Engineer: The target is poly(A) polymerase from Lachnospiraceae, possibly a single domain of it: MKLKKNINVQAFLETVKKCDGNVYFKTIEGDQLNLKSLLSQYILVSIIENRELIRNGIIEYSMEADAPMLAQFLE

The starting nanobody, numbered sequentially along its chain, is: DVQLVESGGGLVQPGGSLRLSCAASGFVDGIRYFGWFRQAPGKEREFIGAIEGKSGREFYAVSVKGRFTISRDNSKNTLYLQMNSLRPEDTAVYYCAAEVEIDDSAGDSEYYWGQGTLVTVSS

Predicted structure:
């Protein structure tokens, strides 16, 4: 699953905080960020302006019950 | 369970360089991310960069990329921040931070912060 273009990153990360499972952001360069982690959230924000890296990134979640909340941010 | 102590702050002229240290003690083997933040007066805490504990991959904020370098000495459990081409807007209290993995299957972590070291960039 990919992030939609031009999402509100703050709203996305707030939604991730409400998830019961893990939510991972993976990049083509091999990064694997668990977005439940505060430092990983800061790292994501620091790289968000690299549109190529973000555009090709993949969101994975460990708990299907979290899917409805995340769907608004995913393609 | 992890203690972080920053050092190396001080007064430096614009264009100068400074190297900060963050000594970690306690349960350091579980550090997932080890990084630097700063907070200027009247502003929110700003991420500078971090090292991922297992891979050693470095991440930098756009505002400091190319000027600041993070490194880690695992034998001393010390994180460094080399700051070059310093500008007055780099004036801030610099904090190191560590995320320690508690249970990787549940994604649980603990977060630790140092007390900070002041860097003043002024002519």
């Amino acid at each position: 699953m990919k992030l939609k273009k031009n999402i509100n990153v703050q709203a996305f990360l707030e939604t991730v905080k409400k998830c019961d499972g893990n939510v991972y952001f993976k990049t083509i360069e091999g990064d694997q960020l668990n977005l439940k982690s505060l430092l990983s959230q800061y790292i994501l924000v620091s790289i968000i302006e690299n549109r190529e890296l973000i555009r090709n990134g993949i969101i994975e979640y460990s708990m299907e019950a979290d899917a409805p909340m995340l769907a608004q941010f995913l393609e | 369970d992890v203690q972080l102590v920053e050092s190396g702050g001080g007064l430096v002229q614009p264009g100068g360089s400074l190297r900060l240290s963050c000594a970690a003690s306690g349960f350091v083997d579980g550090i997932r991310y080890f990084g630097w933040f700063r907070q200027a007066p009247g502003k929110e805490r700003e991420f500078i960069g971090a090292i991922e504990g297992k891979s050693g991959r470095e991440f930098y904020a756009v505002s400091v990329k190319g000027r600041f370098t993070i490194s880690r000495d695992n034998s001393k459990n010390t994180l460094y921040l080399q700051m070059n081409s310093l500008r007055p807007e780099d004036t801030a209290v610099y904090y190191c931070a560590a995320e320690v993995e508690i249970d990787d299957s549940a994604g649980d972590s603990e977060y630790y912060w140092g007390q900070g070291t002041l860097v003043t960039v002024s002519s």

Analyst: The structures and all effects on binding are computed rather than measured, and reflect how a structure prediction model rates the interface.

Engineer: What do E99L and S109Q, both in the binder's CDR3, do?

Analyst: The starting design has no reliable pose, so its contacts are unknown. The variant ranks about level with it and is not kept. Leu99 rests against target Leu39, and Gln109 hydrogen-bonds to the backbone of target Asn34.

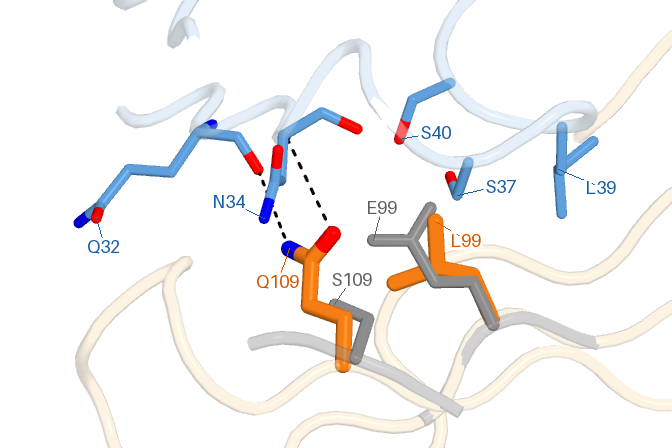
E99L and S109Q near target Asn34 and Leu39, with the old binder laid onto the new pose, old side chains gray, new ones orange and target residues blue. Throughout, dashed lines are the polar contacts of just the one model drawn; the text counts only contacts that most of the models share.

Engineer: And Y111D, also in CDR3?

Analyst: Tyr111 likewise has no dependable contacts to compare. This variant ranks far higher and becomes the baseline. Asp111 sits against target Ser37, hydrogen-bonding to it and to the backbone of Leu38. A target helix begins here, and a short, negatively charged side chain probably suits its exposed backbone amides.

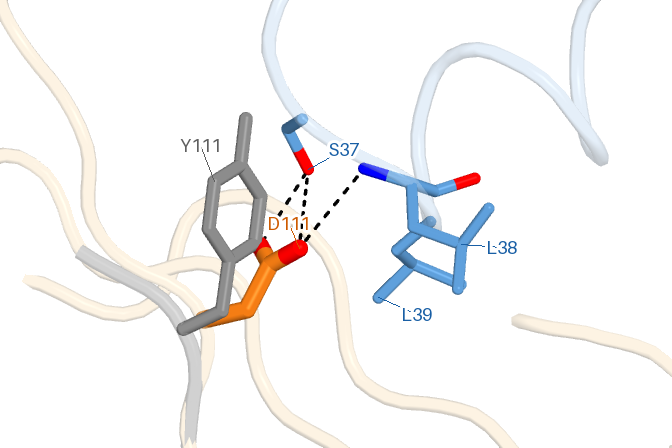
Y111D beside target Ser37, Leu38 and Leu39, with the old binder laid onto the new pose.

Engineer: What about exchanging acids in CDR3, with E99D and D108E?

Analyst: Glu99 hydrogen-bonds to target Ser37 and Ser40 and lies against Ser37 and Leu39, while Asp108 bonds to target Asn22. Predicted affinity is lower. Asp99 keeps the serine bonds but loses the packing against Ser37, and Glu108 only grazes Asn22. Side-chain length may matter at either position.

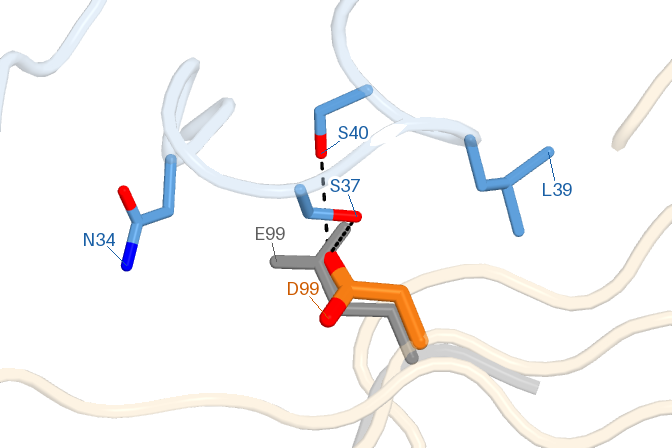
E99D among target Ser37, Leu39 and Ser40.

Engineer: Suppose the acid at 111 is lengthened, with D111E?

Analyst: Asp111 holds target Ser37 and the Leu38 backbone. The variant scores below the baseline. Glu111 keeps those bonds and also reaches the Leu39 backbone, but binder Phe47 leaves target Ile43, and binder Arg57 and Phe59 leave target Asp31. The extra length may shift how the binder sits.

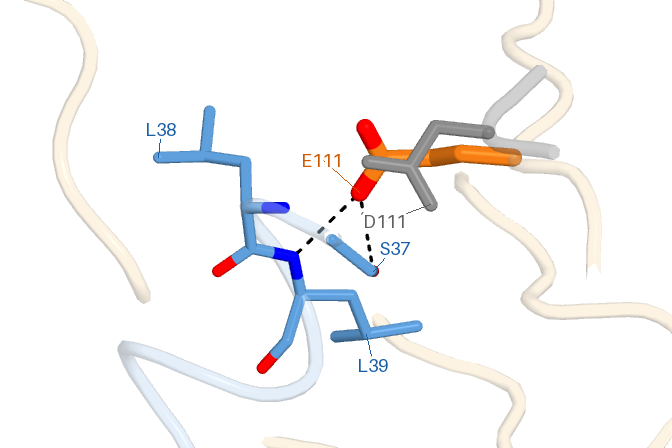
D111E next to target Ser37, Leu38 and Leu39.

Engineer: How does Y33W fare in CDR1?

Analyst: Tyr33 bonds to the backbone of target Gln32 and nestles among Gln32, Leu33, Leu39 and Ile43. Tryptophan ranks lower. It keeps the bond and most of the packing, touching Asp31 in place of Gln32, while binder Trp113 loses target Leu38. The larger ring may fit less comfortably.

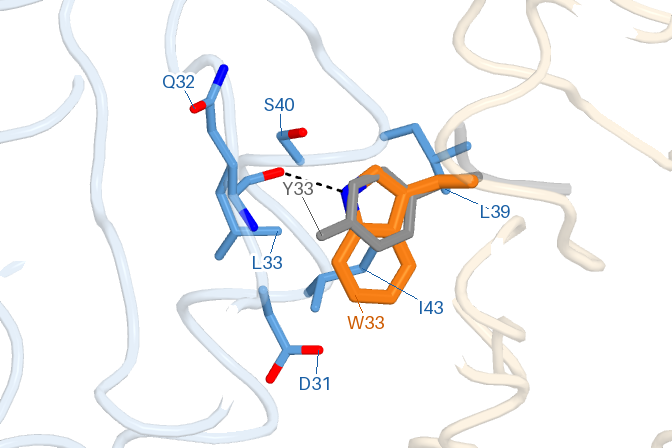
Y33W with target Asp31, Gln32, Leu33, Leu39 and Ile43.

Engineer: What happens with R32S in CDR1 and A106I in CDR3?

Analyst: Arg32 only brushes target Gln32, and the Ala106 backbone bonds to target Asn22 and Tyr24. The pair lowers predicted affinity. Ser32 has no lasting contact, Ile106 keeps only the Tyr24 bond, and some packing elsewhere goes despite new backbone bonds. Either change could be responsible.

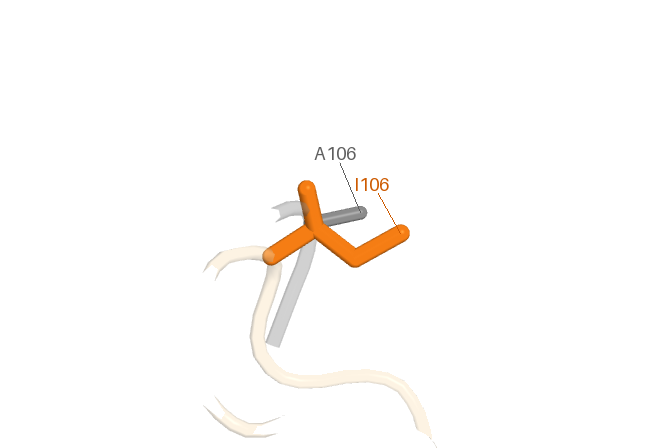
A106I, with no target residue near enough to be drawn.

Engineer: And Y33I together with E99A?

Analyst: Tyr33 spans the target patch from Gln32 to Ile43, and Glu99 bonds to target Ser37 and Ser40. This variant ranks lower. Ile33 touches only Ile43 and Ala99 only Leu39. Binder CDR2 gains contacts with target Asp31 and Gln32, but these apparently cannot replace the lost bonds and packing.

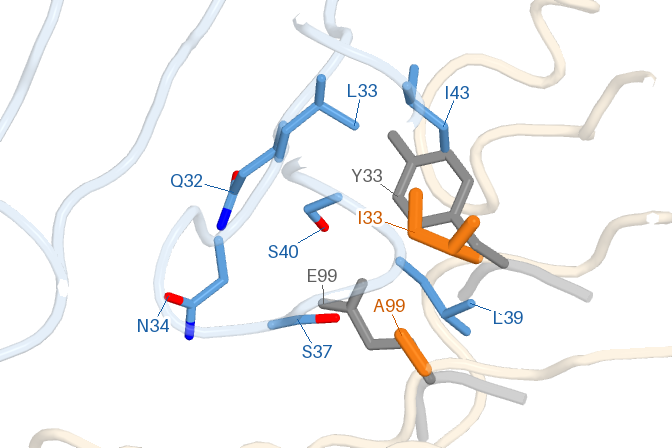
Y33I and E99A near target Gln32, Ser37, Leu39, Ser40 and Ile43.

Engineer: What if those positions take Y33W and E99H?

Analyst: The same tyrosine packing and glutamate-to-serine bonds are in play. The combination scores below the baseline. Trp33 keeps its bond to target Gln32 but lies against only Leu33 and Ile43, and His99 bonds to target Ser37 without Ser40. Both losses plausibly contribute.

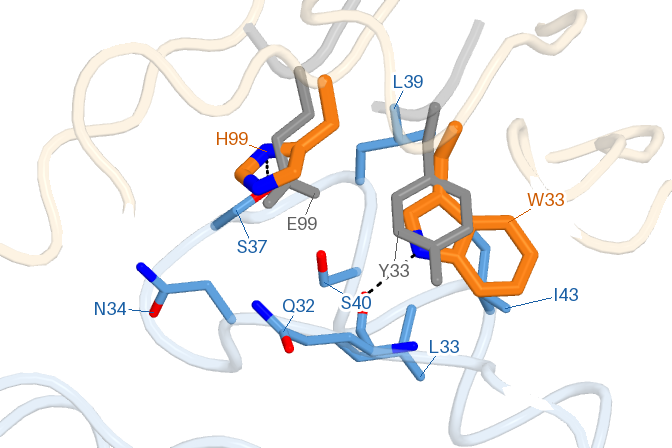
Y33W and E99H amid target Gln32, Leu33, Ser37, Ser40 and Ile43.

Engineer: How about F34S in CDR1 with S105E in CDR3?

Analyst: Phe34 hardly reaches target Leu39, and Ser105 has no consistent partner. Predicted affinity is higher, so both changes join Y111D in the baseline. Neither new residue touches the target any more than the old one did, so direct contacts don't explain the gain. The effect may be indirect: binder Glu99 adds a bond to the target Ser40 backbone, and the binder Gly107 backbone adds one to target Asn34.

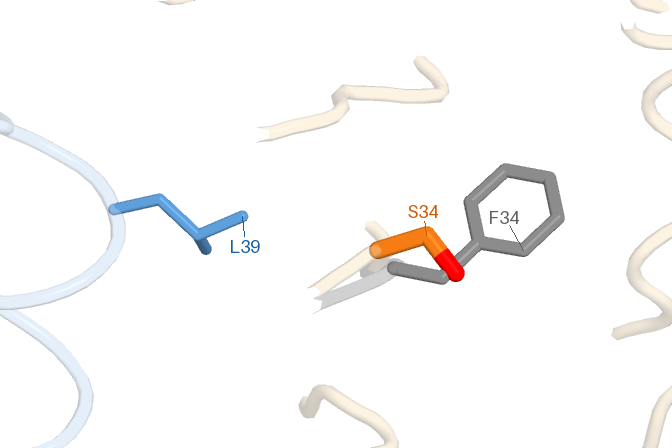
F34S beside target Leu39.

Engineer: What do E99A and D111S do to that baseline?

Analyst: Both acids hydrogen-bond around target Ser37 and the start of the helix. The variant ranks far lower. Ala99 merely touches target Leu39, Ser111 keeps only the Ser37 bond, and CDR3 loses bonds to target Asn22, Tyr24 and Asn34. Together the acids probably anchor the loop.

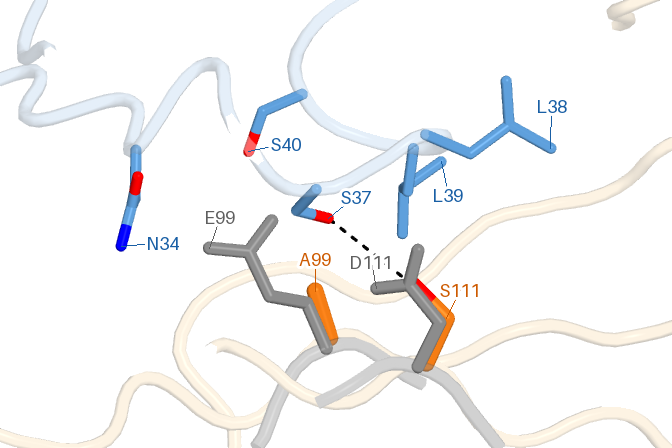
E99A and D111S around target Ser37, Leu38, Leu39 and Ser40.

Engineer: And E99S with G107L, both in CDR3?

Analyst: Glu99 engages target Ser37 and Ser40, while the Gly107 backbone bonds to target Tyr24 and Asn34. Predicted affinity comes out lower. Ser99 reaches Ser37 but not Ser40, and Leu107 trades the Tyr24 bond for packing. Serine may be too short, though its effect can't be separated from leucine's.

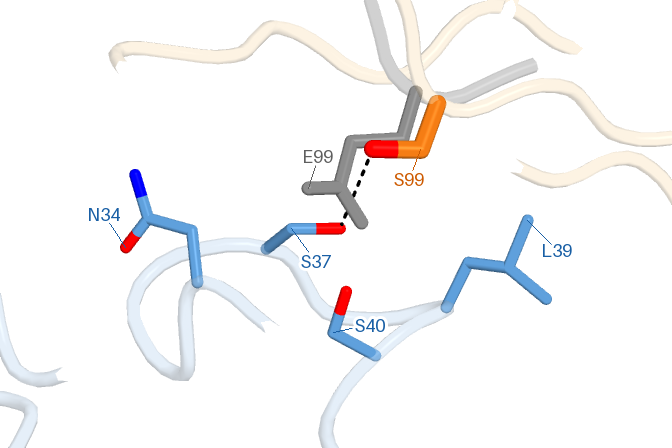
E99S near target Ser37, Leu39 and Ser40.

Engineer: What does A50L do in CDR2?

Analyst: Ala50 sits against target Ile43. This variant scores far below the baseline. Leu50 touches both Leu39 and Ile43, but binder Tyr33 loses its packing against target Gln32 and Leu39. Although leucine suits a hydrophobic surface, it probably crowds the tyrosine here.

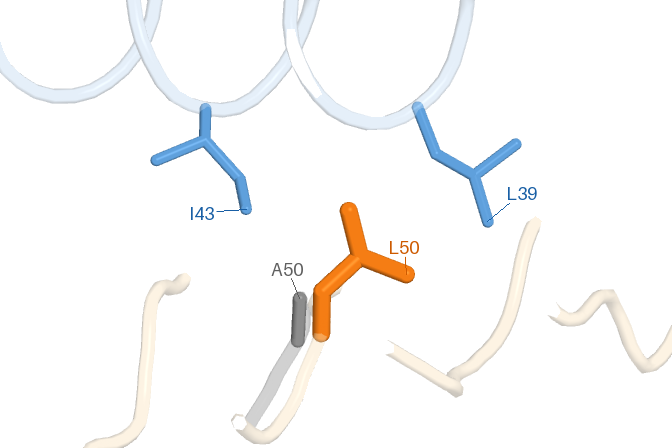
A50L facing target Leu39 and Ile43.

Engineer: What about E99V by itself?

Analyst: Glu99 bonds to target Ser37 and Ser40 and leans on Leu39. Valine ranks lower. It retains only the Leu39 contact, and binder Tyr33, Arg57 and Phe59 each lose some packing. Because this change stands alone, it suggests that glutamate's polar tip supplies something a hydrophobic contact cannot.

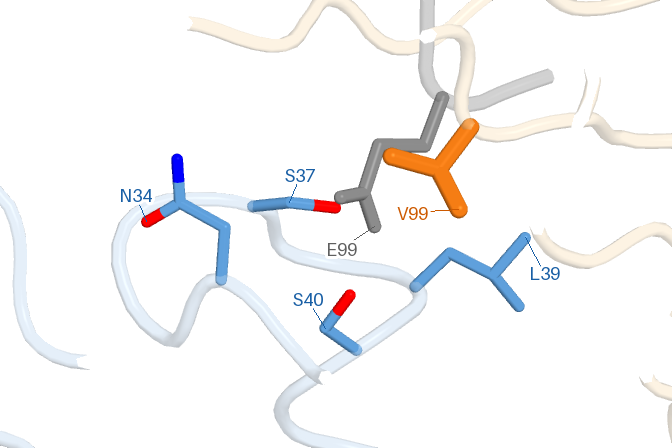
E99V alongside target Ser37, Leu39 and Ser40.

Engineer: How does Y33W fare on the current baseline?

Analyst: Tyr33 still bonds to the target Gln32 backbone and covers Leu33, Leu39 and Ile43. Predicted affinity is again lower. Trp33 makes the same contacts as in the earlier single change, and this time binder Glu99 loses its bond to the target Ser40 backbone. The added bulk may disturb its neighbors.

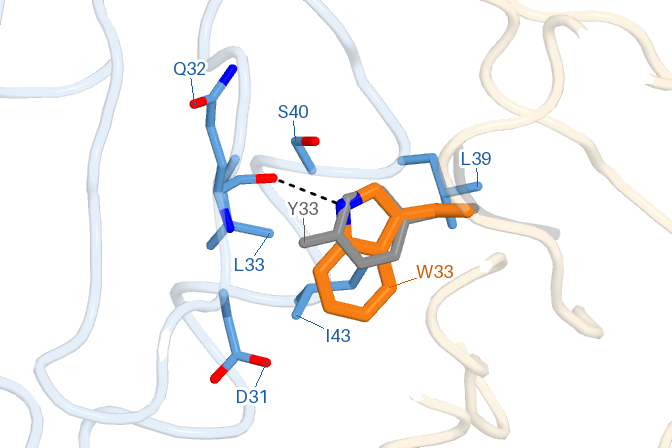
Y33W among target Asp31, Gln32, Leu39, Ser40 and Ile43.

Engineer: And Y33L combined with D111H?

Analyst: Tyr33 holds the backbone of target Gln32, and Asp111 holds target Ser37 and the Leu38 backbone. The pair ranks far lower. Leu33 still lies on the hydrophobic patch but cannot make the Gln32 bond. His111 keeps its hydrogen bonds but is bulkier and lacks the negative charge. Either change, or both, could account for the drop.

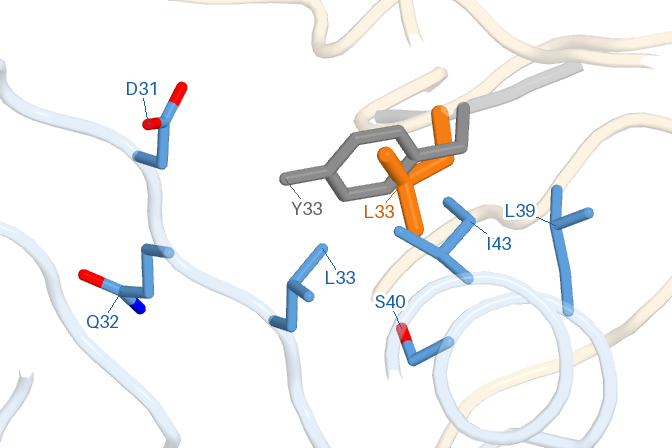
Y33L with target Gln32, Leu33, Leu39, Ser40 and Ile43.

Engineer: What comes of E52R in CDR2 and S109V in CDR3?

Analyst: Binder Glu52 has no stable target contact, and Ser109 hydrogen-bonds to target Asn34. The variant scores above the baseline and replaces it. Arg52 forms a salt bridge with target Asp31, bonds to the backbones of Glu29 and Gly30, and lies along Gly30 and Asp31. Val109 rests against Asn34. Putting a positive charge by this acidic stretch is the likelier explanation, but neither change is isolated.

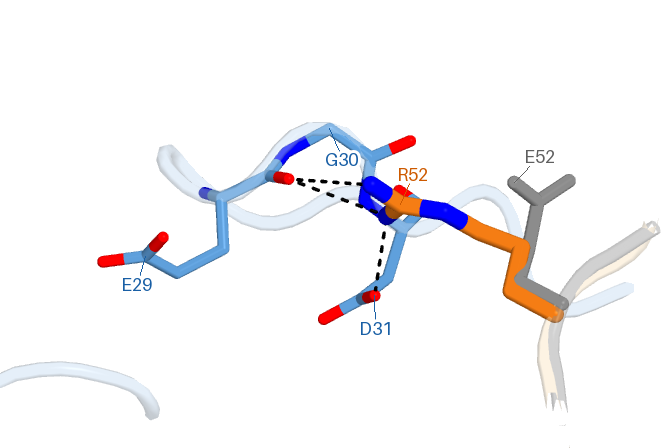
E52R beside target Glu29, Gly30 and Asp31.

Engineer: What about lysines, with R52K and D108K?

Analyst: Arg52 has the contacts just described, and Asp108 bonds to target Asn22. Predicted affinity is essentially unchanged, so the baseline stays. Lys52 keeps only the bond to the target Gly30 backbone, and Lys108 scarcely meets Asn22. New contacts may compensate, including a salt bridge from binder Arg57 to the target's own Glu52.

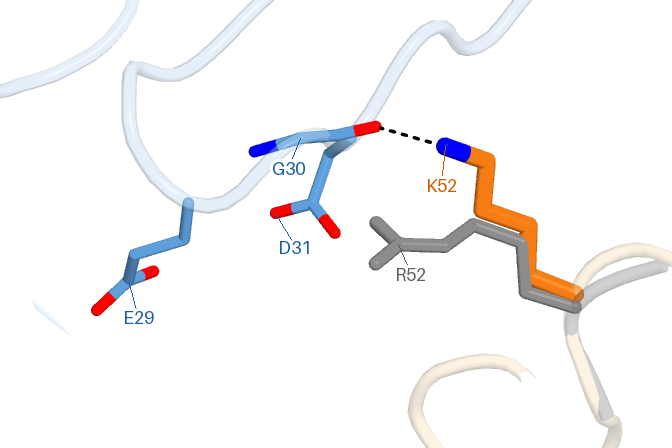
R52K near target Glu29, Gly30 and Asp31.

Engineer: And A97F, at the base of CDR3?

Analyst: Ala97 just skims target Leu39. Phenylalanine ranks lower. It presses against target Leu38 and Leu39 with nothing lost elsewhere, so the contacts don't explain the result.

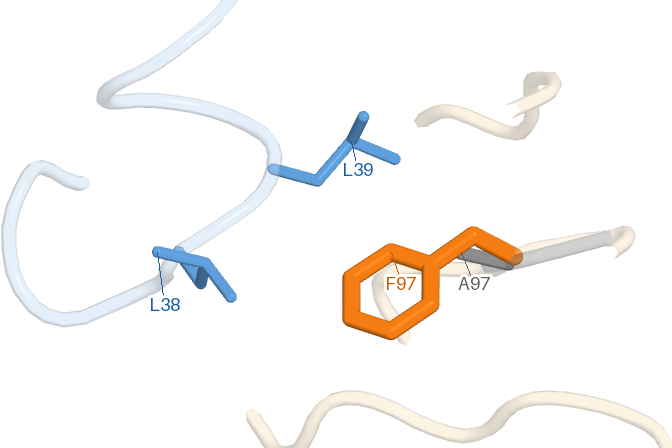
A97F next to target Leu38 and Leu39.

Engineer: Which design is best overall?

Analyst: The one carrying F34S, E52R, S105E, S109V and Y111D. It ranks far higher than the start, and its predicted interface is confident. Its sequence is: DVQLVESGGGLVQPGGSLRLSCAASGFVDGIRYSGWFRQAPGKEREFIGAIRGKSGREFYAVSVKGRFTISRDNSKNTLYLQMNSLRPEDTAVYYCAAEVEIDDEAGDVEDYWGQGTLVTVSS

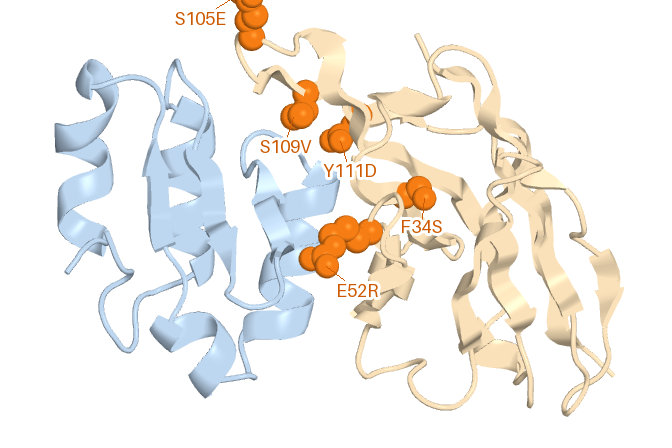
The whole final complex, with the target pale blue, the binder pale orange and the side chains that differ from the start as orange spheres.

Engineer: So what does this target want from a binder?

Analyst: The predictions favor acids of particular lengths at the start of the target helix. Binder position 111 does best with aspartate, bonding to target Ser37 and the Leu38 backbone, and position 99 with glutamate, reaching target Ser37 and Ser40.

On the target's hydrophobic face, they favor tyrosine at binder position 33, which covers target Leu33, Leu39 and Ile43 while bonding to the Gln32 backbone, with a small alanine nearby at binder position 50. Binder Phe37, Phe47 and Phe59 complete the modelled packing along the helix, though no variant tests them.

Near target Glu29 and Asp31, a positive residue at binder position 52 appears welcome, with the caveat that arginine arrives together with Val109. Binder Ser34 and Glu105 are likewise favored only as a pair.

The predictions argue against removing or resizing the acids at binder positions 99 and 111, replacing Tyr33, or putting bulky side chains at 50 and 97, where extra contact comes with lower predicted affinity.